Side-chain swaps in a minibinder against an N-acetyltransferase

The target is an N-acetyltransferase from Phyllobacteriaceae: MKLRPATAEDARLLFDWRNEPLTRAMSVSTEPVTWEAHLQWLSARLARPEPGLYICEDNGSARGMVRIDDDQISYSIDLNFRGKGAATRMLMLARHHFGPKRARIKRSNEASAKAAMKAGHTVEYIKD

The starting binder: SEEERRRIEEAARRFVRQNLRYFREEKGPGLSEEEIVRYTFRAFLIFLRMAGLLPPSLSDEEYEEILRRAIRRAR

Computed backbone of the complex, before any changes:
């Protein structure tokens, strides 16, 4: 399992993960994004000197993404890998590379909160 | 081609509409045209590439002029 910087070639992958219904339900914003809005966001993100956007790969397959904004961490896991310890492993890898971060997690999302705390990040609970 | 240029000009107008909102929120309303171009040009080229609209037939100077015109129209 490794983290690599995201590139423009990840645009469709990141879009599909962001708009997956279970991922949306666990996100701060639950609304779907249009393809155009996604490309606008991604282009601005990748233009930064330090984009802070990473793809988590395992055996050459993309499994999730990690986004770092200063002291905050956001993440998502491909649906097929949820509940298999993958979130904790990915978040431990992120802590190794970037140090402990602050994760903003809905209080109802106990699994995400437990994974972040187990990986050594702090949790900031937000309203459902 | 003319059709390619028109597509890029339309894409630039959409790009600027969204990015001017972000810049006004982060940097305030006082940015010059040149400052906006400087901060957004790389993002504009990345956006065009992802949209399949970055052919080698136009120069960087031509892309910059298209972006600049879109910024002027959005003022």
């Amino acid at each position: 399992m490794k983290l690599r910087p995201a590139t423009a070639e990840d645009a469709r992958l990141l879009f599909d993960w962001r708009n997956e219904p279970l991922t949306r339900a666990m996100s701060v914003s639950t609304e779907p994004v249009t393809w155009e809005a996604h490309l606008q966001w991604l282009s601005a993100r990748l233009a930064r000197p330090e984009p802070g956007l990473y793809i988590c790969e395992d055996n050459g397959s993309a499994r999730g993404m990690v986004r770092i904004d200063d002291d905050q961490i956001s993440y998502s896991i491909d649906l097929n890998f949820r509940g298999k310890g993958a979130a904790t492993r990915m978040l431990m890898l992120a802590r190794h590379h970037f140090g402990p971060k602050r994760a903003r997690i809905k209080r109802s999302n106990e699994a995400s909160a437990k994974a972040a705390m187990k990986a050594g990040h702090t949790v900031e609970y937000i309203k459902d | 081609s003319e059709e390619e240029r028109r597509r890029i000009e339309e894409a630039a107008r959409r790009f600027v509409r969204q990015n001017l909102r972000y810049f006004r929120e982060e940097k305030g309303p006082g940015l010059s045209e040149e400052e906006i171009v400087r901060y957004t040009f790389r993002a504009f080229l990345i956006f065009l590439r992802m949209a399949g609209l970055l052919p080698p037939s136009l120069s960087d100077e031509e892309y910059e002029e298209i972006l600049r015109r879109a910024i002027r129209r959005a003022r």

The structures and outcomes described here are all a model's predictions, plausible but untested by experiment.

1. Is it true that Q18->Y would leave binding to the target unaffected? Prediction: No, binding would rise. Position 18, on the binder's first helix, rests against target Q40 both as glutamine and as tyrosine. The ring offers a broader surface, but with the partner unchanged, the contacts alone do not explain the gain. This variant becomes the incumbent, the design on which further swaps are made and against which they are judged.

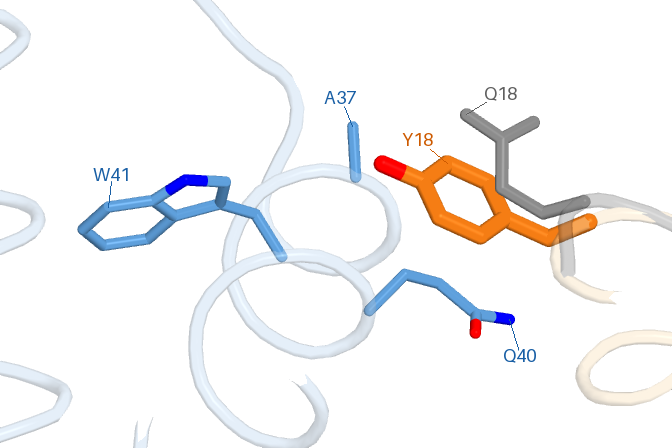
Binder swap Q18->Y beside target A37, Q40 and W41, with the old side chain gray, the new one orange and target residues blue. Dashes in these pictures mark polar contacts in a single prediction; the discussion ignores those that don't recur across predictions.

2. Is the E10->R/Y18->A variant worth synthesizing if the goal is tighter binding? Prediction: No, it probably binds worse. Binder position 10 has no lasting contact with the target in either form, while A18 only grazes target Q40. Binder R14 loses its backbone hydrogen bond to Q40, although binder F15, Y22 and F23 pick up contacts. The missing ring may matter, but the swaps cannot be judged separately here.

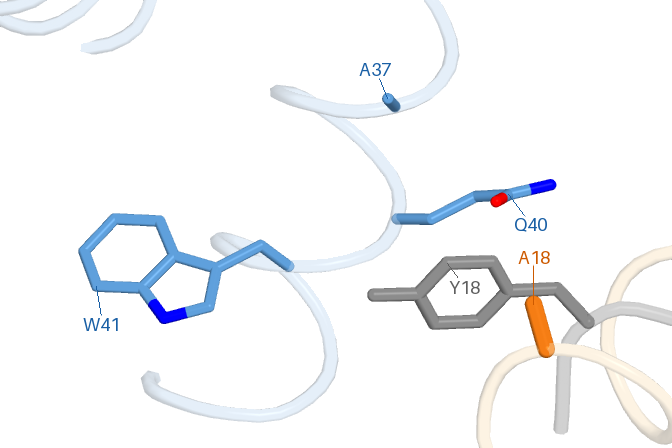
Y18->A beside target A37, Q40 and W41.

3. Which direction does affinity move with Y18->A/A43->N? Prediction: Sharply downward. In the incumbent, A43 on the binder's second helix lightly brushes target S43, A44 and A47. The variant has no reliable bound structure, so its contacts cannot be read. Asparagine may be too large for that space, though the binder loses Y18 at the same time.

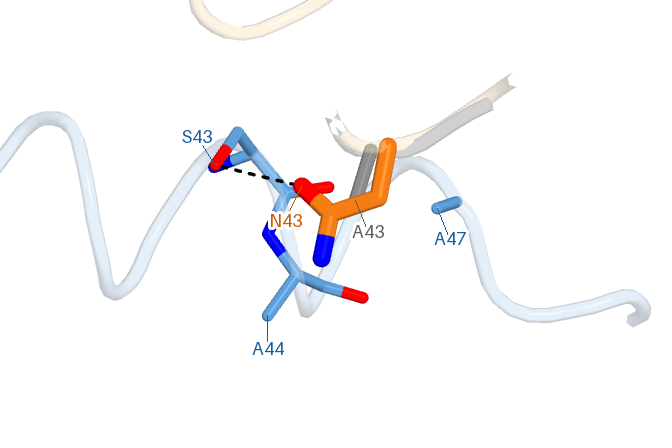
A43->N with target S43, A44 and A47.

4. Can you predict the direction in which M50->F shifts affinity? Prediction: Downward, and by a lot. M50, on the binder's second helix, nestles among target A8, A11, L39, L42 and S43, and phenylalanine meets the same residues. Both side chains are hydrophobic, so the likely difficulty is shape: a rigid ring cannot follow this largely nonpolar surface as methionine can.

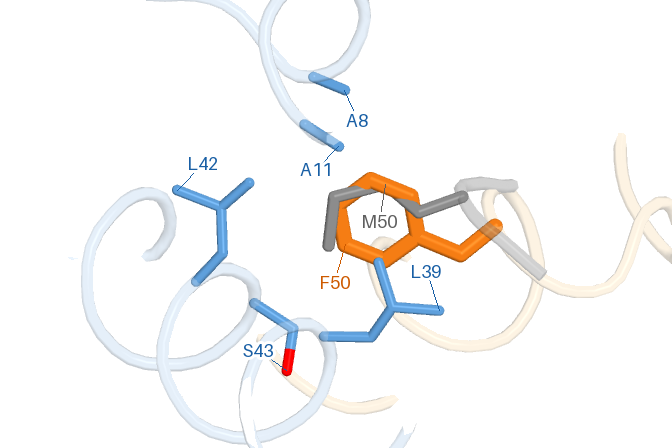
M50->F among target A8, A11, L39, L42 and S43.

5. What is Y18->R likely to do to binding? Prediction: Diminish it greatly. Arginine keeps the contact with target Q40, adds a hydrogen bond to it and reaches target A37. Binder R14, however, gives up its backbone bond to Q40 and leans on target E36. Placing another positive charge one turn from R14 may unsettle this part of the interface.

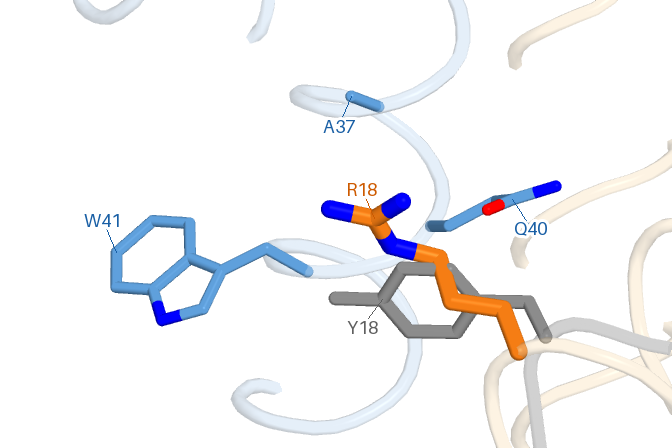
Y18->R near target A37, Q40 and W41.

6. Would N19->Q leave binding unaffected? Prediction: No, binding would rise. N19, on the binder's first helix, already hydrogen-bonds to target Q40. Glutamine keeps that interaction and also bonds to the backbone of Q40, while binder Y18 gains contact with target A37. The extra methylene plausibly gives the amide the reach it needs. Q19 joins Y18 in the incumbent.

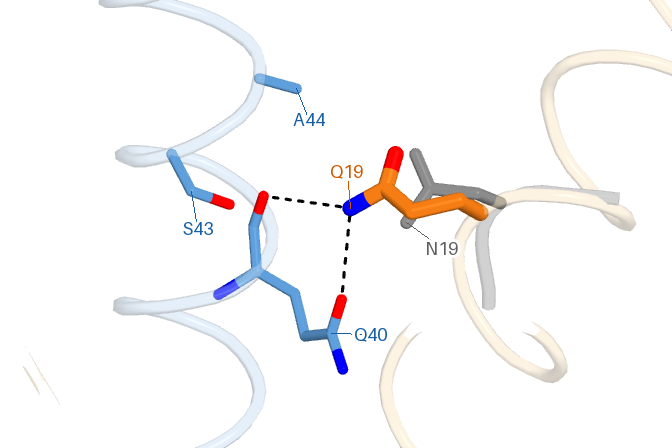
N19->Q with target Q40, S43 and A44.

7. Is Y18->G worth making for tighter binding? Prediction: Probably not; binding looks about the same. Glycine loses target A37 and hardly meets target Q40, but binder A43 now sits against target S43, and binder R49 against target A8. These contacts may compensate, or the ring may matter less with binder Q19 present. The incumbent keeps Y18.

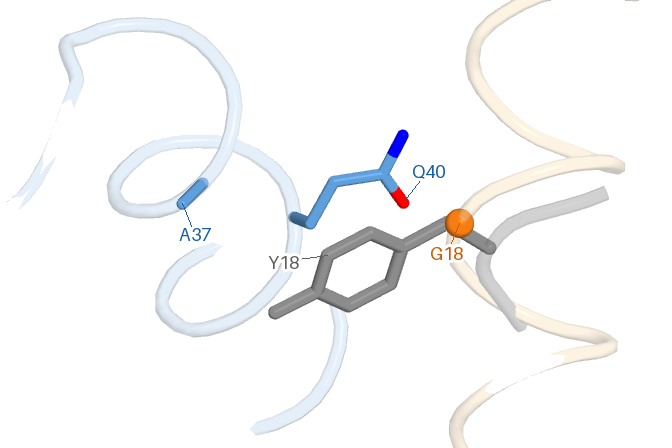
Y18->G beside target A37 and Q40.

8. Which way does affinity move with Y18->A/M50->L? Prediction: Nowhere much; it stays about level. Binder A18 retains target Q40 but not A37, and binder L50 retains all of methionine's partners except target A11. Binder R49 gains contact with target A8. Leucine appears to be a tolerable aliphatic substitute, at least in this pairing, and the incumbent stands.

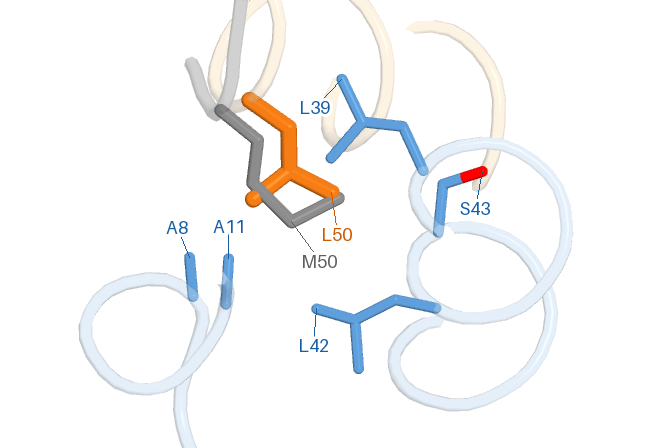
M50->L among target A8, A11, L39, L42 and S43.

9. In which direction would you expect M50->Y to shift affinity? Prediction: Downward; it likely drops steeply. Tyrosine touches the same target residues as methionine, so the identity of the partners does not explain the loss. Taken with phenylalanine, it suggests that this hollow accommodates aromatic rings poorly.

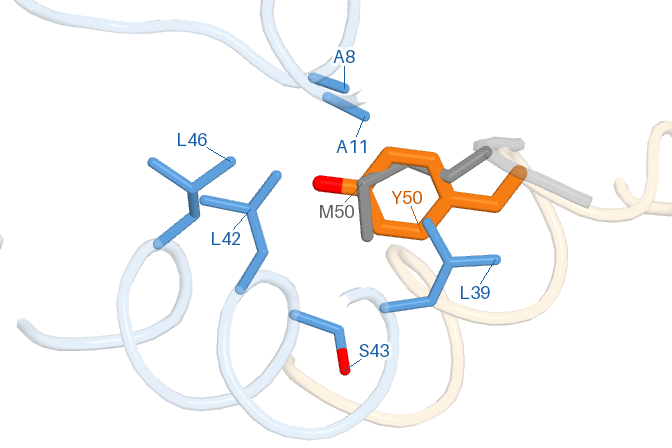
M50->Y with target A8, A11, L39, L42, S43 and L46.

10. What is A43->Y likely to do to binding? Prediction: Diminish it severely. Alanine just skims target S43, A44 and A47, and with tyrosine the binder can no longer be placed with confidence. This time position 43 changes alone. Its light contact probably marks a narrow gap between helices, with no room for a ring.

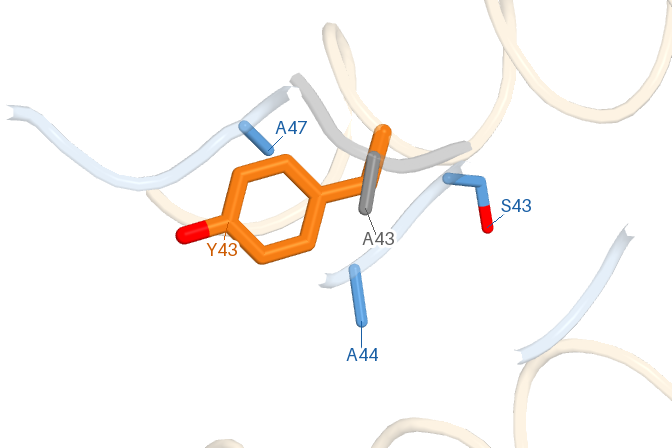
A43->Y facing target S43, A44 and A47.

11. Is it true that Y18->A/I46->A would leave binding as it is? Prediction: No, binding would drop a long way. I46, on the binder's second helix, lies across target S43, L46 and A47 in the incumbent, whereas the variant yields no trustworthy complex. Since removing the binder's Y18 ring is tolerated in variants 7 and 8, suspicion falls mainly on the lost hydrophobic bulk of isoleucine.

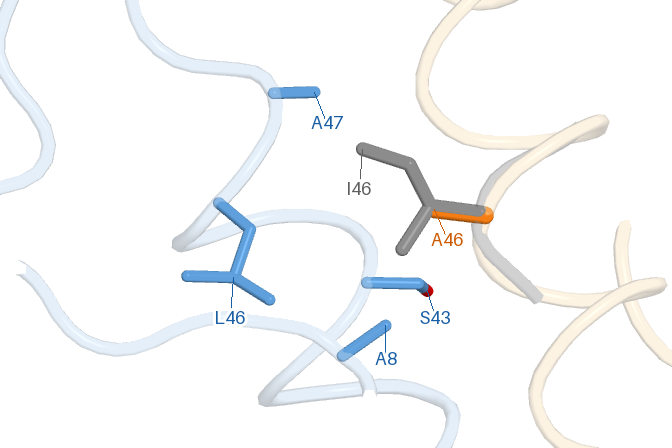
I46->A, with the variant laid onto the incumbent's pose, near target A8, S43, L46 and A47.

12. Is R14->N worth synthesizing for a tighter binder? Prediction: No, it probably binds worse. R14, on the binder's first helix, forms a salt bridge with target E36 and a backbone hydrogen bond to target Q40. Asparagine, shorter and neutral, preserves only the backbone bond, which points to the charge pair as the useful feature.

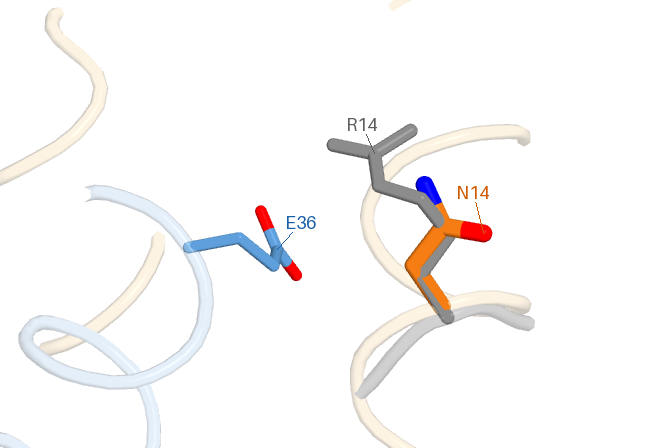
R14->N opposite target E36.

13. Where does affinity go with F15->I/Q19->L? Prediction: It stays roughly put. On the binder's first helix, I15 settles against target Q40, which phenylalanine only brushes, while L19 trades the hydrogen bonds to Q40 for contact with target A44. Elsewhere, binder Y18 shifts from target A37 to W41, and binder Y22 meets target A44 and R48. Binder R14 loses its bond to Q40, and binder F47 leaves target E36. New packing may offset these losses, but neither swap is carried forward.

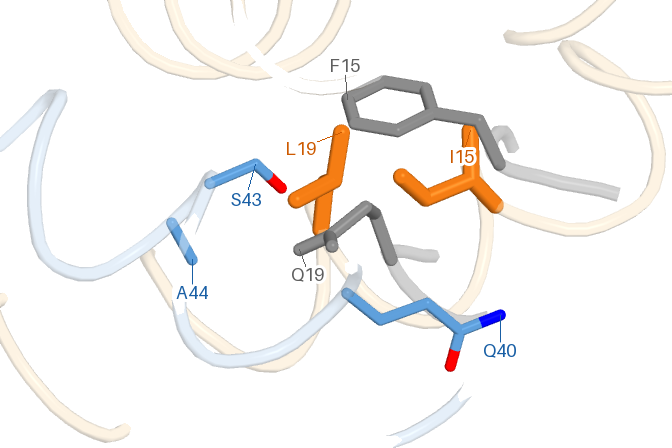
F15->I/Q19->L with target Q40, S43 and A44.

14. Can you predict which way I46->T shifts affinity? Prediction: Downward; it likely drops. Threonine holds on to target S43 but loses target L46 and A47. It is branched like isoleucine yet smaller and more polar, so it presumably covers that nonpolar patch less well. Added contacts from binder R14 and F15 do not appear to make up the difference.

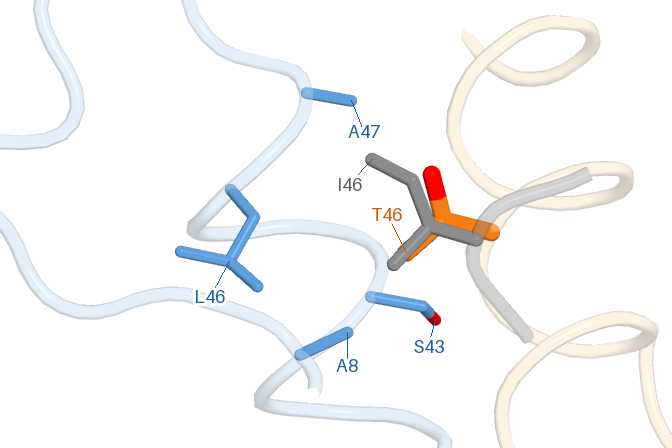
I46->T near target A8, S43, L46 and A47.

15. What is R42->I likely to do to binding? Prediction: Diminish it greatly. Position 42, on the binder's second helix, touches target A47 either way. The contacts change on the first helix instead: binder R14 and Q19 lose hydrogen bonding to target Q40, and binder Y18 leaves target A37, while binder F15 and Y22 gain contacts. Arginine may help set the binder's orientation, though its local contact does not explain so large a loss.

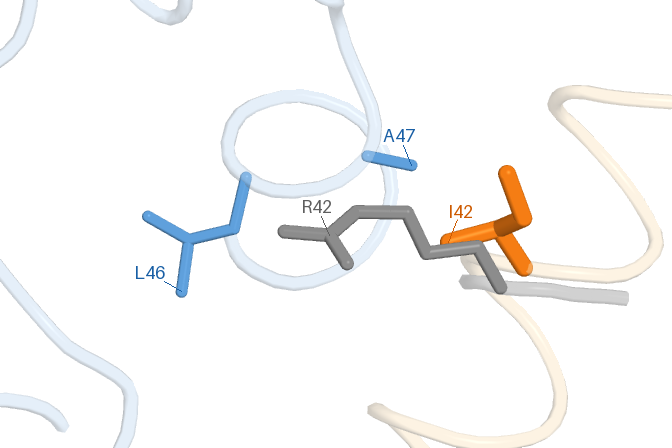
R42->I beside target L46 and A47.

16. Would F23->L/A51->L leave binding unaffected? Prediction: No, binding would rise. Position 23, on the binder's first helix, has no persistent target contact before or after. On the second helix, L51 reaches target L39, which alanine does not, plausibly extending the hydrophobic patch around binder F47 and M50. Neither swap is tested alone, so the credit stays with the pair, and both enter the incumbent.

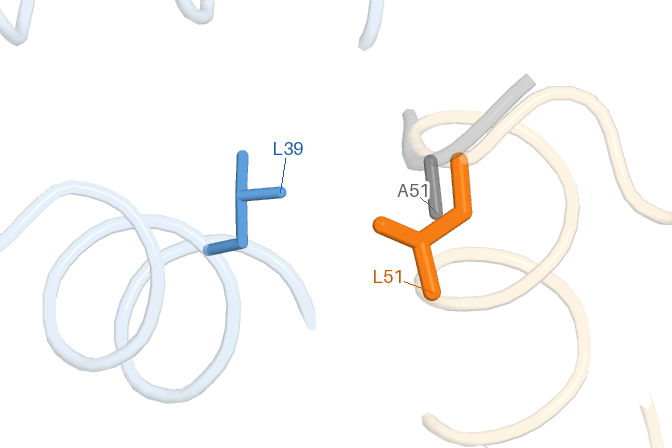
A51->L beside target L39.

17. Is A43->L worth making if tighter binding is the aim? Prediction: No, it probably binds far worse. In the incumbent, binder A43 now rests against target S43, and with leucine no dependable bound arrangement emerges. Amide, aromatic and aliphatic replacements have all appeared in much poorer variants, so size is the likeliest common cause.

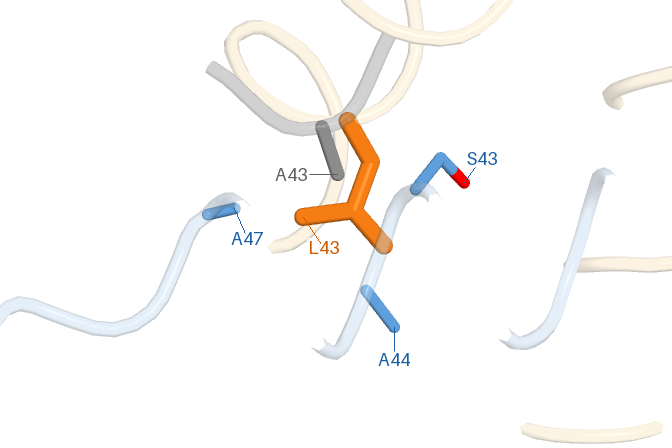
A43->L facing target S43, A44 and A47.

18. Which direction does affinity move with M50->R? Prediction: Steeply downward. Arginine keeps target A8 and L39 and forms a salt bridge with target E9, but it loses target L42 and S43. Binder R14 and F47 also add contacts. Apparently none of this repays exchanging a snug hydrophobic side chain for a charged one.

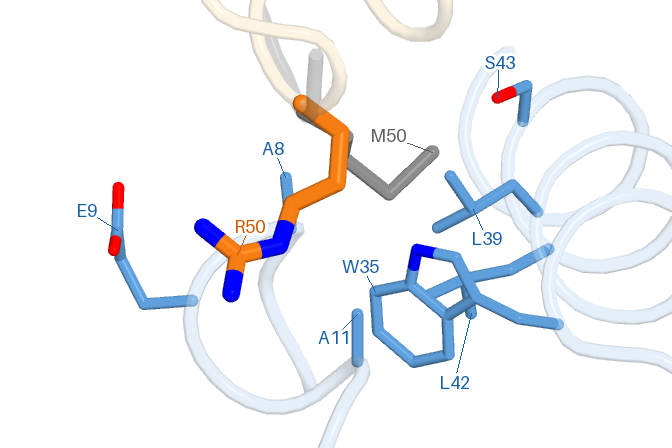
M50->R among target A8, E9, A11, W35, L39, L42 and S43.

The best design overall is variant 16, which carries Q18->Y/N19->Q/F23->L/A51->L. Its interface is modelled with confidence, and it is predicted to be far better than the start.

Its sequence: SEEERRRIEEAARRFVRYQLRYLREEKGPGLSEEEIVRYTFRAFLIFLRMLGLLPPSLSDEEYEEILRRAIRRAR

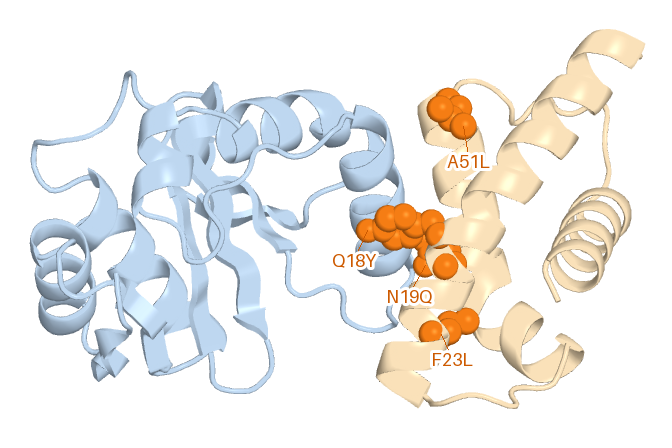
The whole final complex, with the target pale blue, the binder pale orange and the side chains that differ from the start as orange spheres.

What, then, does this target want from a binder? On the binder's second helix, the predictions favor a closely fitted hydrophobic face. I46 covers target S43, L46 and A47, and M50 fills the hollow formed by target A8, L39, L42 and S43, where leucine also seems acceptable. Binder F47, never varied, lies against target E36, L39 and Q40, and binder L51, favored together with L23, adds to the cover of L39. The same helix does best with a small alanine at 43 and with arginine at 42, which in the final model hydrogen-bonds to the backbone of target A47.

On the binder's first helix, the predictions favor R14 to pair with target E36 and Q19 to hydrogen-bond with target Q40, although the nonpolar pair I15/L19 does about as well. Tyrosine at 18 improves on glutamine but looks dispensable once Q19 is present. The changes predicted to cost the binder most are extra bulk at 43, a ring or arginine at 50, arginine at 18 and isoleucine at 42. Shrinking I46 or giving up the salt bridge of R14 is also disfavored.